# A minibinder against a Bacteroidales DUF234 domain-containing protein

## The starting design and how it sits

The starting design is an 83-residue helical minibinder against a DUF234 domain-containing protein from Bacteroidales.

Target sequence: MKFYNREAEVEALSKARELSFNLHSQMTVLTGSQTVRYEVADMFLRFWSRYFIKYNHLIESQNLPALADIIKNDFPAYSGLTLEIYFRQKMMESLEFRNIGSWWEGKKSTEQNEIDIVGIYLDDKRALVAEVKRQRKNFKPDWFETKVEAIRKKILFQYEIETKCFSIDDM

Starting binder: NPEIDEEFKEVLEEFKEVLDEFEETVEEKNASELSKSIARHLYILLEILKNFEFDDDFKEDFIADLKLMIKHLKIWIKILKSQ

The predicted pose of the binder on its target:
């Protein structure tokens, strides 16, 4: 029989939501900045919710080898998505962009050209094209420039394109 | 890679020091049961990181995450001590 416990997941999500409200409120009081509030809660609570709340049954049964394997295998996907969400939110909070999105071409199974973040500035004359890497050393500038030329030819031919690599060091 | 292993060990030691202060502060301030549960889970994370093998790519990525957790815990400690 496959184990399935939605009540535990619902309770864990409720606890994570409660912590998020408490942390965000107290951070805003101490710092006066909503940006710092999001930084403290977002990364920490997402990691905790994804691994410790969801897999609390492994903790209770003292099956730490299984939890370690889950973290090991899932962390690359978690870390990439979390960082993209952070930088999109920072761009939205800057109020400098009329549009923020991503771009890809071809079928998902080919995955030949994907750009993590595309922003159109308010002047509708400039665009930001960015790749997100947790570690800057994994940024491949030649490959990224190939992707930039592809999006330029397809949908950004009228824009002056600014390029960036965002990493965890830029947080 | 010996440089990655050394940095990972150094960051884990700092993480433990900050976690010890966080747990002590949670206890002294009689903080919420949620804060106590988070402290317990972070000790479990430390145990996992110390006792299981991880490749260099994971270690490099997770070093950055640990540094952010350290930063967040220090701010959390200040919040608790201000109460």
């Amino acid at each position: 029989m496959k184990f399935y416990n939605r009540e535990a997941e619902v309770e864990a999500l409720s606890k994570a939501r409660e912590l998020s409200f408490n942390l965000h409120s107290q951070m805003t009081v101490l710092t006066g900045s909503q940006t710092v509030r999001y930084e403290v809660a977002d990364m920490f609570l997402r990691f905790w919710s994804r691994y410790f709340i969801k897999y609390n049954h492994l903790i209770e049964s003292q099956n730490l080898p299984a939890l370690a394997d889950i973290i090991k295998n899932d962390f690359p996907a978690y870390s990439g998505l979390t960082l993209e969400i952070y930088f999109r939110q920072k761009m939205m909070e800057s109020l400098e962009f009329r549009n923020i999105g991503s771009w890809w071409e071809g079928k998902k199974s080919t995955e030949q050209n994907e750009i993590d973040i595309v922003g159109i500035y308010l002047d509708d004359k400039r665009a930001l094209v960015a790749e997100v890497k947790r570690q800057r050393k994994n940024f491949k500038p030649d490959w990224f420039e190939t992707k930039v030329e592809a999006i330029r030819k397809k949908i950004l031919f009228q824009y002056e394109i600014e390029t960036k690599c965002f990493s965890i060091d830029d947080m | 890679n010996p440089e990655i292993d050394e940095e990972f060990k150094e960051v884990l030691e700092e993480f433990k020091e900050v976690l010890d202060e966080f747990e002590e502060t949670v206890e002294e301030k009689n903080a919420s049961e949620l804060s106590k549960s988070i402290a317990r889970h972070l000790y479990i994370l430390l145990e996992i990181l110390k006792n299981f093998e991880f490749d260099d790519d994971f270690k490099e990525d997770f070093i950055a995450d640990l540094k952010l957790m350290i930063k967040h815990l220090k701010i959390w400690i200040k919040i608790l001590k201000s109460q």

The binder lays its second and third helices across a hydrophobic surface formed by target Phe44, Phe47, Trp48, Phe52 and Phe75. The loop between these helices passes target Lys72, and acidic residues on helix 3 pair with target Arg134 and Lys137.

All structures here are computed, as is every verdict on whether binding rises, falls or holds; nothing is measured. Each round alters the reference, meaning the best design so far, and substitutions always refer to the binder.

## The helices across the aromatic surface

Round 1 changes leucine 45 to arginine and glutamate 53 to glutamine. Leu45 rests on target Phe47 and Phe52, while the Glu53 backbone hydrogen-bonds to target Lys72. The variant is expected to be a much weaker binder and has no reliable pose. Burying a charge among aromatic rings is a plausible cause, though the substitutions are not tested separately.

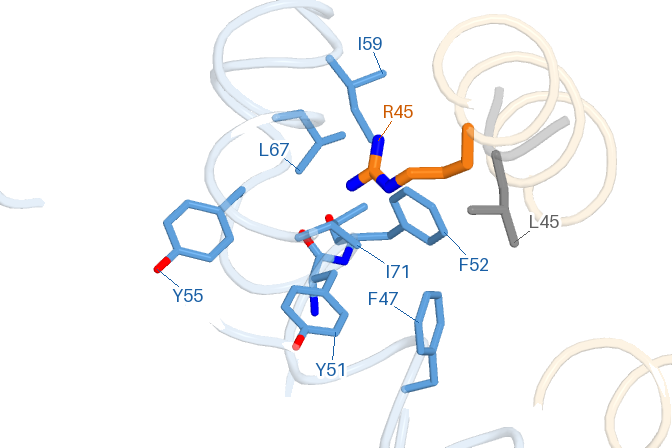
Leucine 45 to arginine, overlaid on the earlier pose near target Phe47 and Phe52, with the old side chain gray, the new one orange and target residues blue. In every panel, a dashed line is a polar contact in that particular model; the text follows the consensus of the predictions, so the two can differ.

Round 2 combines phenylalanine 58 to glutamate, phenylalanine 62 to leucine, leucine 68 to tyrosine and glutamine 83 to tyrosine. Both phenylalanines touch target Phe75, Leu68 meets target Met43 and Met171, and Gln83 has no stable partner. A much weaker binder is expected, and its placement is uncertain. Removing both rings from Phe75 may contribute.

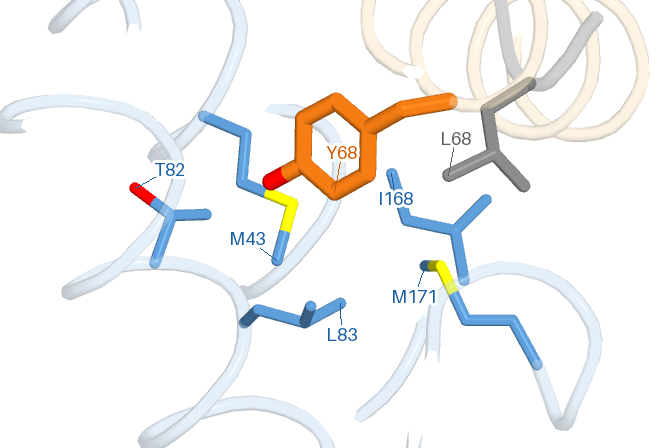
Leucine 68 to tyrosine, with target Met43, Ile168 and Met171.

Round 3 takes isoleucine 38 to valine, phenylalanine 54 to tyrosine, aspartate 61 to tryptophan and leucine 68 to glutamine. Ile38 lies against target Phe44 and Trp48, Phe54 against target Lys72 and Leu68 against the two methionines; Asp61 hydrogen-bonds to target Gln135. This design is expected to bind more weakly. With no dependable model of the complex, the cause stays open.

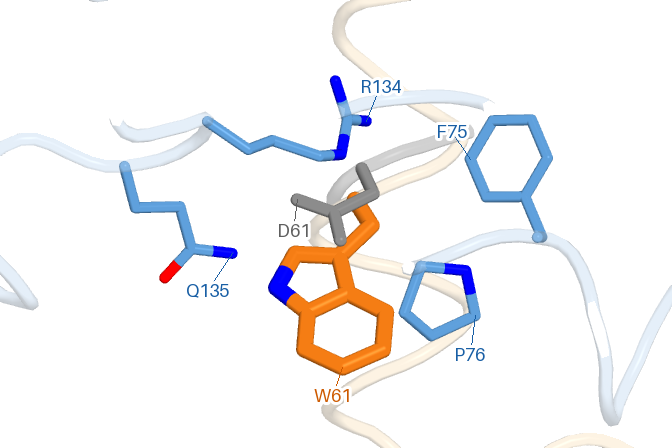
Aspartate 61 to tryptophan, with target Phe75, Arg134 and Gln135.

Round 4 brings leucine 34 to glutamate, serine 37 to histidine, glutamate 60 to aspartate and phenylalanine 62 to tyrosine. Leu34 leans on target Trp48, which Ser37 only grazes. Glu60 forms a salt bridge with target Lys137, and Phe62 contacts target Phe47 and Phe75. The prediction is a far weaker binder, again without a trustworthy pose. Added polarity beside the target's rings could be responsible.

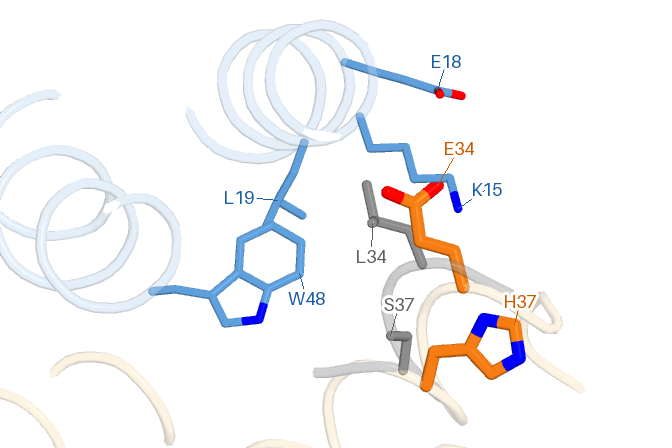
Leucine 34 to glutamate and serine 37 to histidine, overlaid on the earlier pose near target Leu19 and Trp48.

Round 5 changes phenylalanine 62 to methionine, beside target Phe47 and Phe75, and leucine 68 to glutamate, beside target Met43 and Met171. The pair is expected to make a stronger binder and becomes the reference. Both new residues keep those neighbors, although binder Asp65 loses its salt bridge to target Arg134. Flexible methionine may fit between the rings more easily, but either substitution could account for the gain.

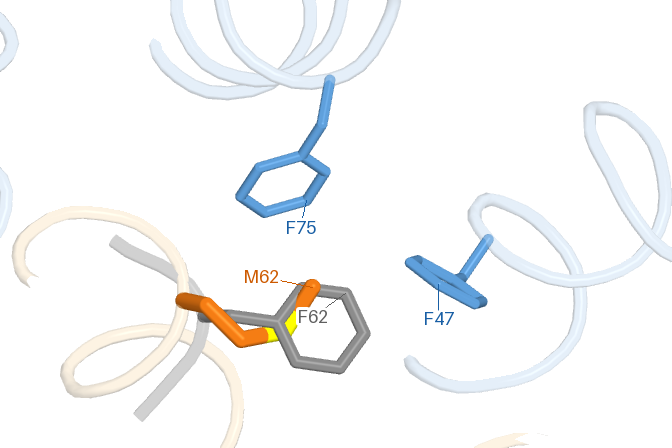
Phenylalanine 62 to methionine, with target Phe47 and Phe75.

Round 6 introduces leucine 45 to isoleucine, phenylalanine 58 to methionine, leucine 73 to phenylalanine and leucine 80 to tyrosine. Leu45 touches target Phe47 and Phe52, Phe58 target Ile71, Lys72 and Phe75, and Leu73 target Phe44; Leu80 makes no lasting contact. Binding is expected to be much weaker, and no pose is convincing. The changes are largely hydrophobic, which suggests that shape also matters.

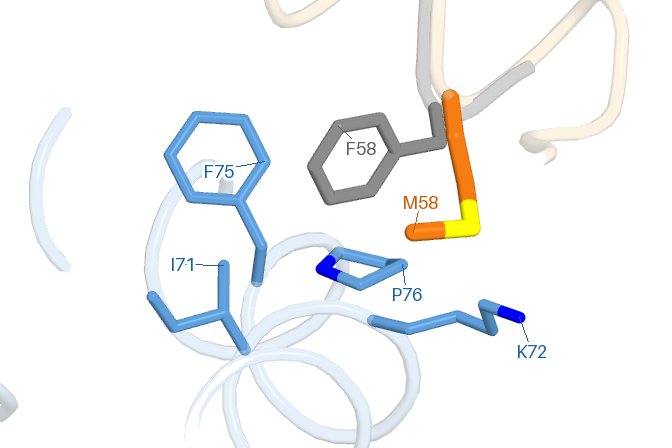
Phenylalanine 58 to methionine, overlaid on the earlier pose near target Ile71, Lys72 and Phe75.

## The loop beside target Lys72

Round 7 changes only phenylalanine 54 to arginine, where the ring lies against target Lys72. The result is expected to be a far weaker binder. Arg54 puts a positive charge near the lysine, and the backbone hydrogen bond from binder Glu53 disappears. Repulsion probably unsettles the loop.

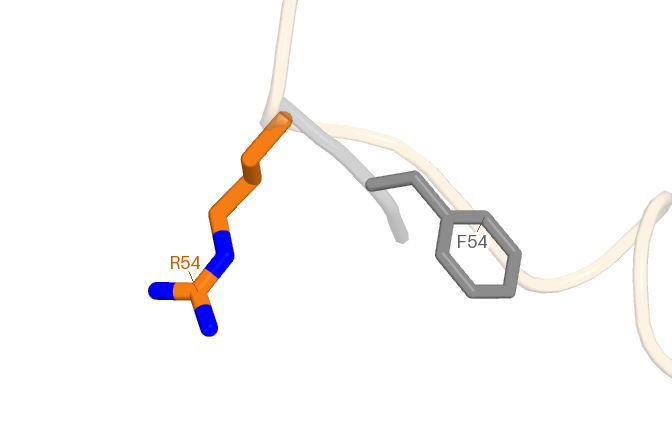
Phenylalanine 54 to arginine, with the old binder overlaid on the new pose and no target residue near enough to draw.

Round 8 shortens glutamate 53 to aspartate, at the residue whose backbone bonds to target Lys72. Predicted binding is about the same, so the reference stays. The bond survives and binder Asp65 regains target Arg134. A backbone interaction plausibly tolerates either acid.

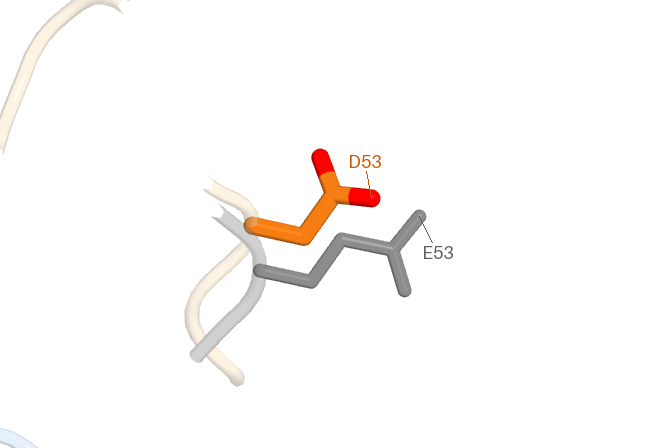
Glutamate 53 to aspartate, with no target residue within drawing range.

## Along helix 2

Round 9 trims isoleucine 44 to valine, next to target Phe52 and Ile59. An equally strong binder is expected, and the substitution is not kept. Valine reaches both partners, so the extra carbon seems dispensable.

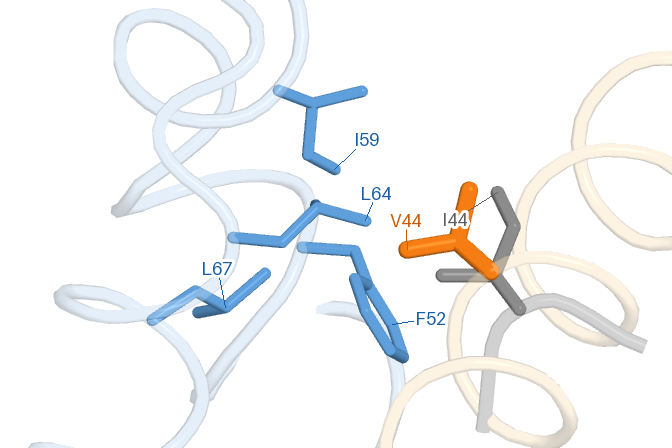
Isoleucine 44 to valine, with target Phe52, Ile59 and Leu64.

Round 10 changes leucine 34 to isoleucine; in the current reference, this leucine touches target Leu23 and Met27. Expected binding hardly moves, and leucine stays. Ile34 meets target Leu19 and Trp48 instead, apparently trading one hydrophobic patch for another.

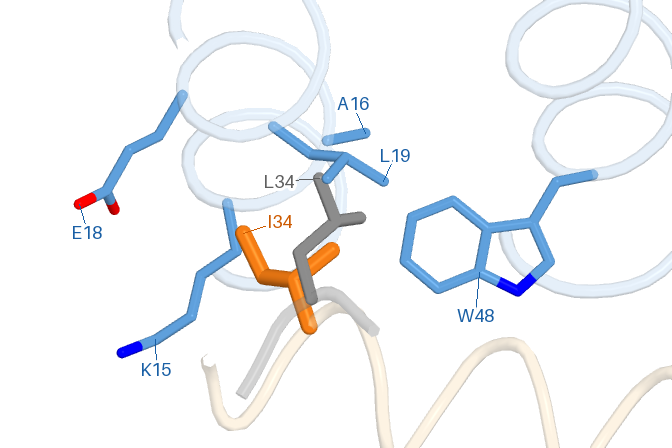
Leucine 34 to isoleucine near target Leu19 and Trp48, with the old binder overlaid on the new pose.

## Helix 3 around target Phe75

Round 11 changes aspartate 61 to methionine. The aspartate touches target Phe75, pairs with target Arg134 and hydrogen-bonds to target Gln135. The variant is expected to be a comparable binder and is not adopted. Met61 contacts target Phe75, Pro76, Ser79 and Arg134, and this packing may offset the lost polar bonds.

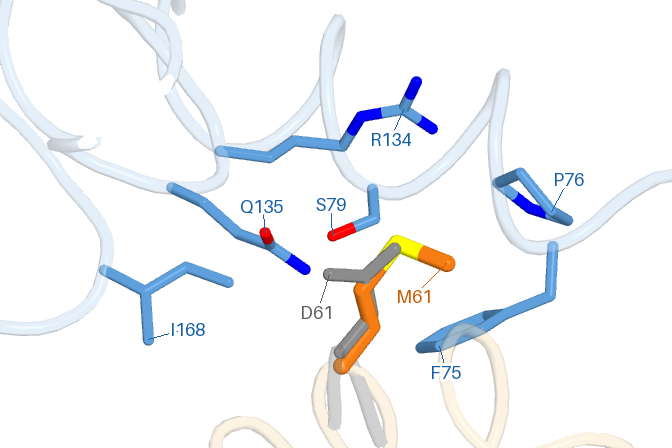
Aspartate 61 to methionine, with target Phe75, Pro76, Ser79 and Arg134.

Round 12 changes aspartate 65 to histidine, at a position touching only target Phe75. This is expected to be a stronger binder and becomes the reference. His65 keeps Phe75, reaches target Thr82 and Met171, and hydrogen-bonds to target Ser79. Binder Asp57 also bonds to target Gln135, as Asp61 lets go of it. A ring that can both pack and hydrogen-bond likely suits this partly polar patch.

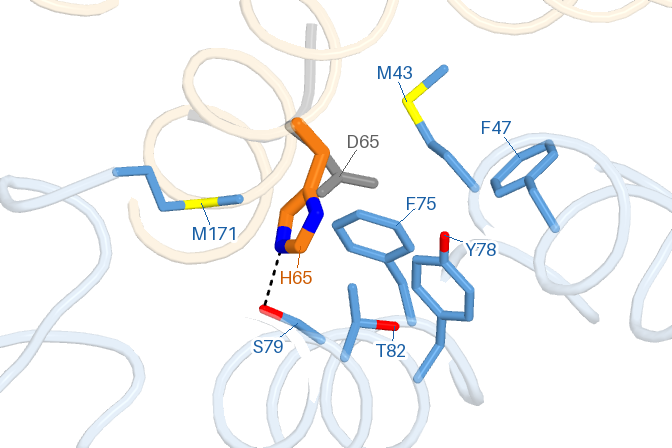
Aspartate 65 to histidine, with target Phe75, Ser79, Thr82 and Met171.

## The Phe47 pocket and the neighboring loop

Round 13 combines asparagine 1 to serine, leucine 45 to tyrosine, phenylalanine 54 to threonine and methionine 69 to glutamine. Asn1 has no regular partner, Leu45 sits on target Phe47 and Phe52, Phe54 on target Lys72, and Met69 on target Met43 and Phe47. A stronger binder is expected, and all four enter the reference. Tyr45 keeps both rings and adds target Ile71, while Thr54 and Gln69 only brush the target and Ser1 remains free. Fuller packing by tyrosine may help, but this round cannot assign credit.

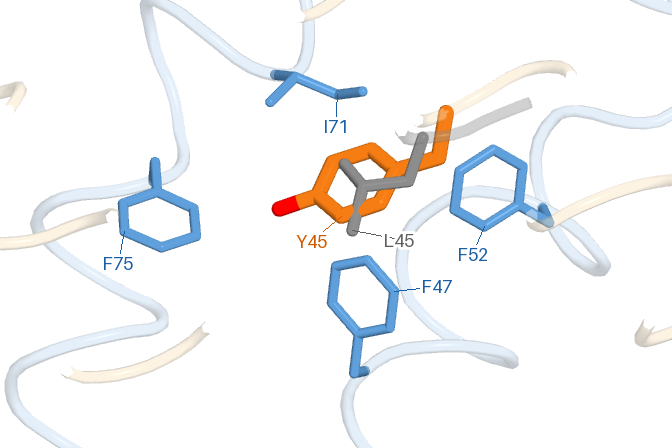
Leucine 45 to tyrosine, with target Phe47, Phe52 and Ile71.

Round 14 changes glutamate 53 to leucine, again where the backbone bonds to target Lys72. The design is expected to bind far more weakly. Leu53 loses that bond and finds no other partner. Since aspartate preserves it, an acidic side chain may help hold the loop near the lysine.

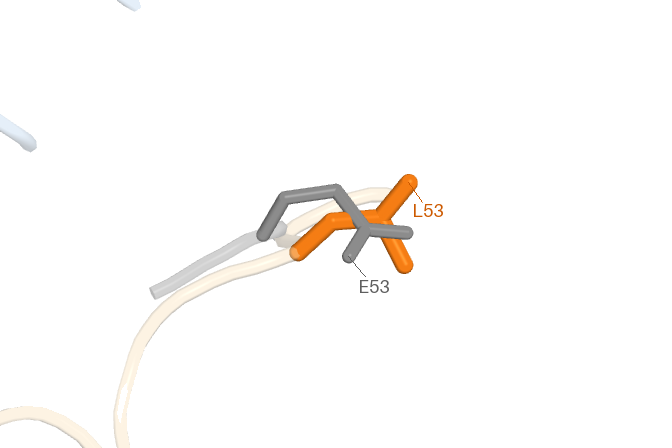
Glutamate 53 to leucine, with no target residue close enough to appear.

Round 15 changes tyrosine 45 to glutamine, amid target Phe47, Phe52 and Ile71. The expectation is a much weaker binder. Gln45 keeps the phenylalanines but loses Ile71, and binder His65 leaves target Ser79 and Thr82. A smaller, polar amide probably fills this hydrophobic pocket poorly.

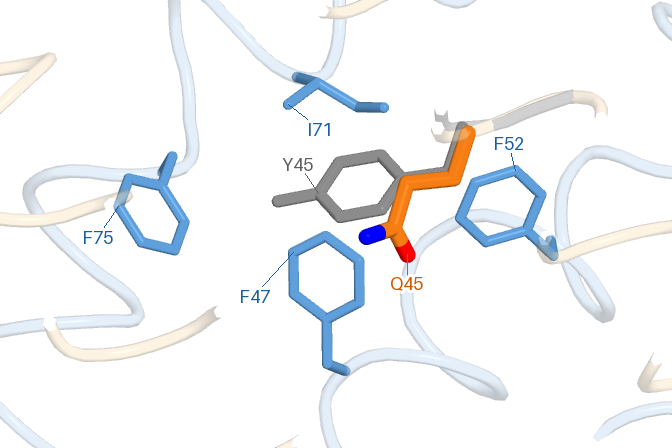
Tyrosine 45 to glutamine, with target Phe47, Phe52 and Ile71.

## The resulting interface

The best design comes from round 13 and retains the substitutions of rounds 5 and 12. It is expected to be a much stronger binder than the start, and its interface is modelled with confidence.

Final binder: SPEIDEEFKEVLEEFKEVLDEFEETVEEKNASELSKSIARHLYIYLEILKNFETDDDFKEDMIAHLKEQIKHLKIWIKILKSQ

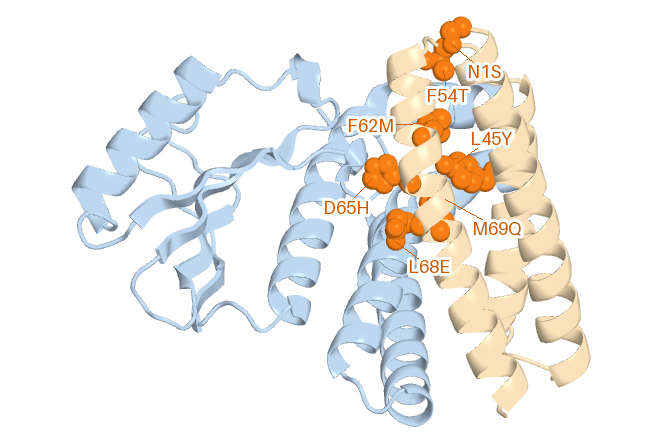
The final complex, with the target pale blue, the binder pale orange and side chains differing from the start as orange spheres.

## What the target wants

The predictions favor a hydrophobic center on the binder: Tyr45 against target Phe47, Phe52 and Ile71, with Phe58 and Met62 on target Phe75. Binder Ile38 and His41 cover target Trp48, and Leu42 and Trp76 cover target Phe44, though none of these four is tested alone. Toward the edge, the models prefer histidine at binder position 65, bonding to target Ser79, and an acid at 53, whose backbone meets target Lys72.

Similar aliphatic residues appear interchangeable at binder positions 34 and 44, and position 61 accepts aspartate or methionine. The clearest things to avoid are glutamine at 45, leucine at 53 and a positive charge at 54, each predicted to weaken binding sharply on its own.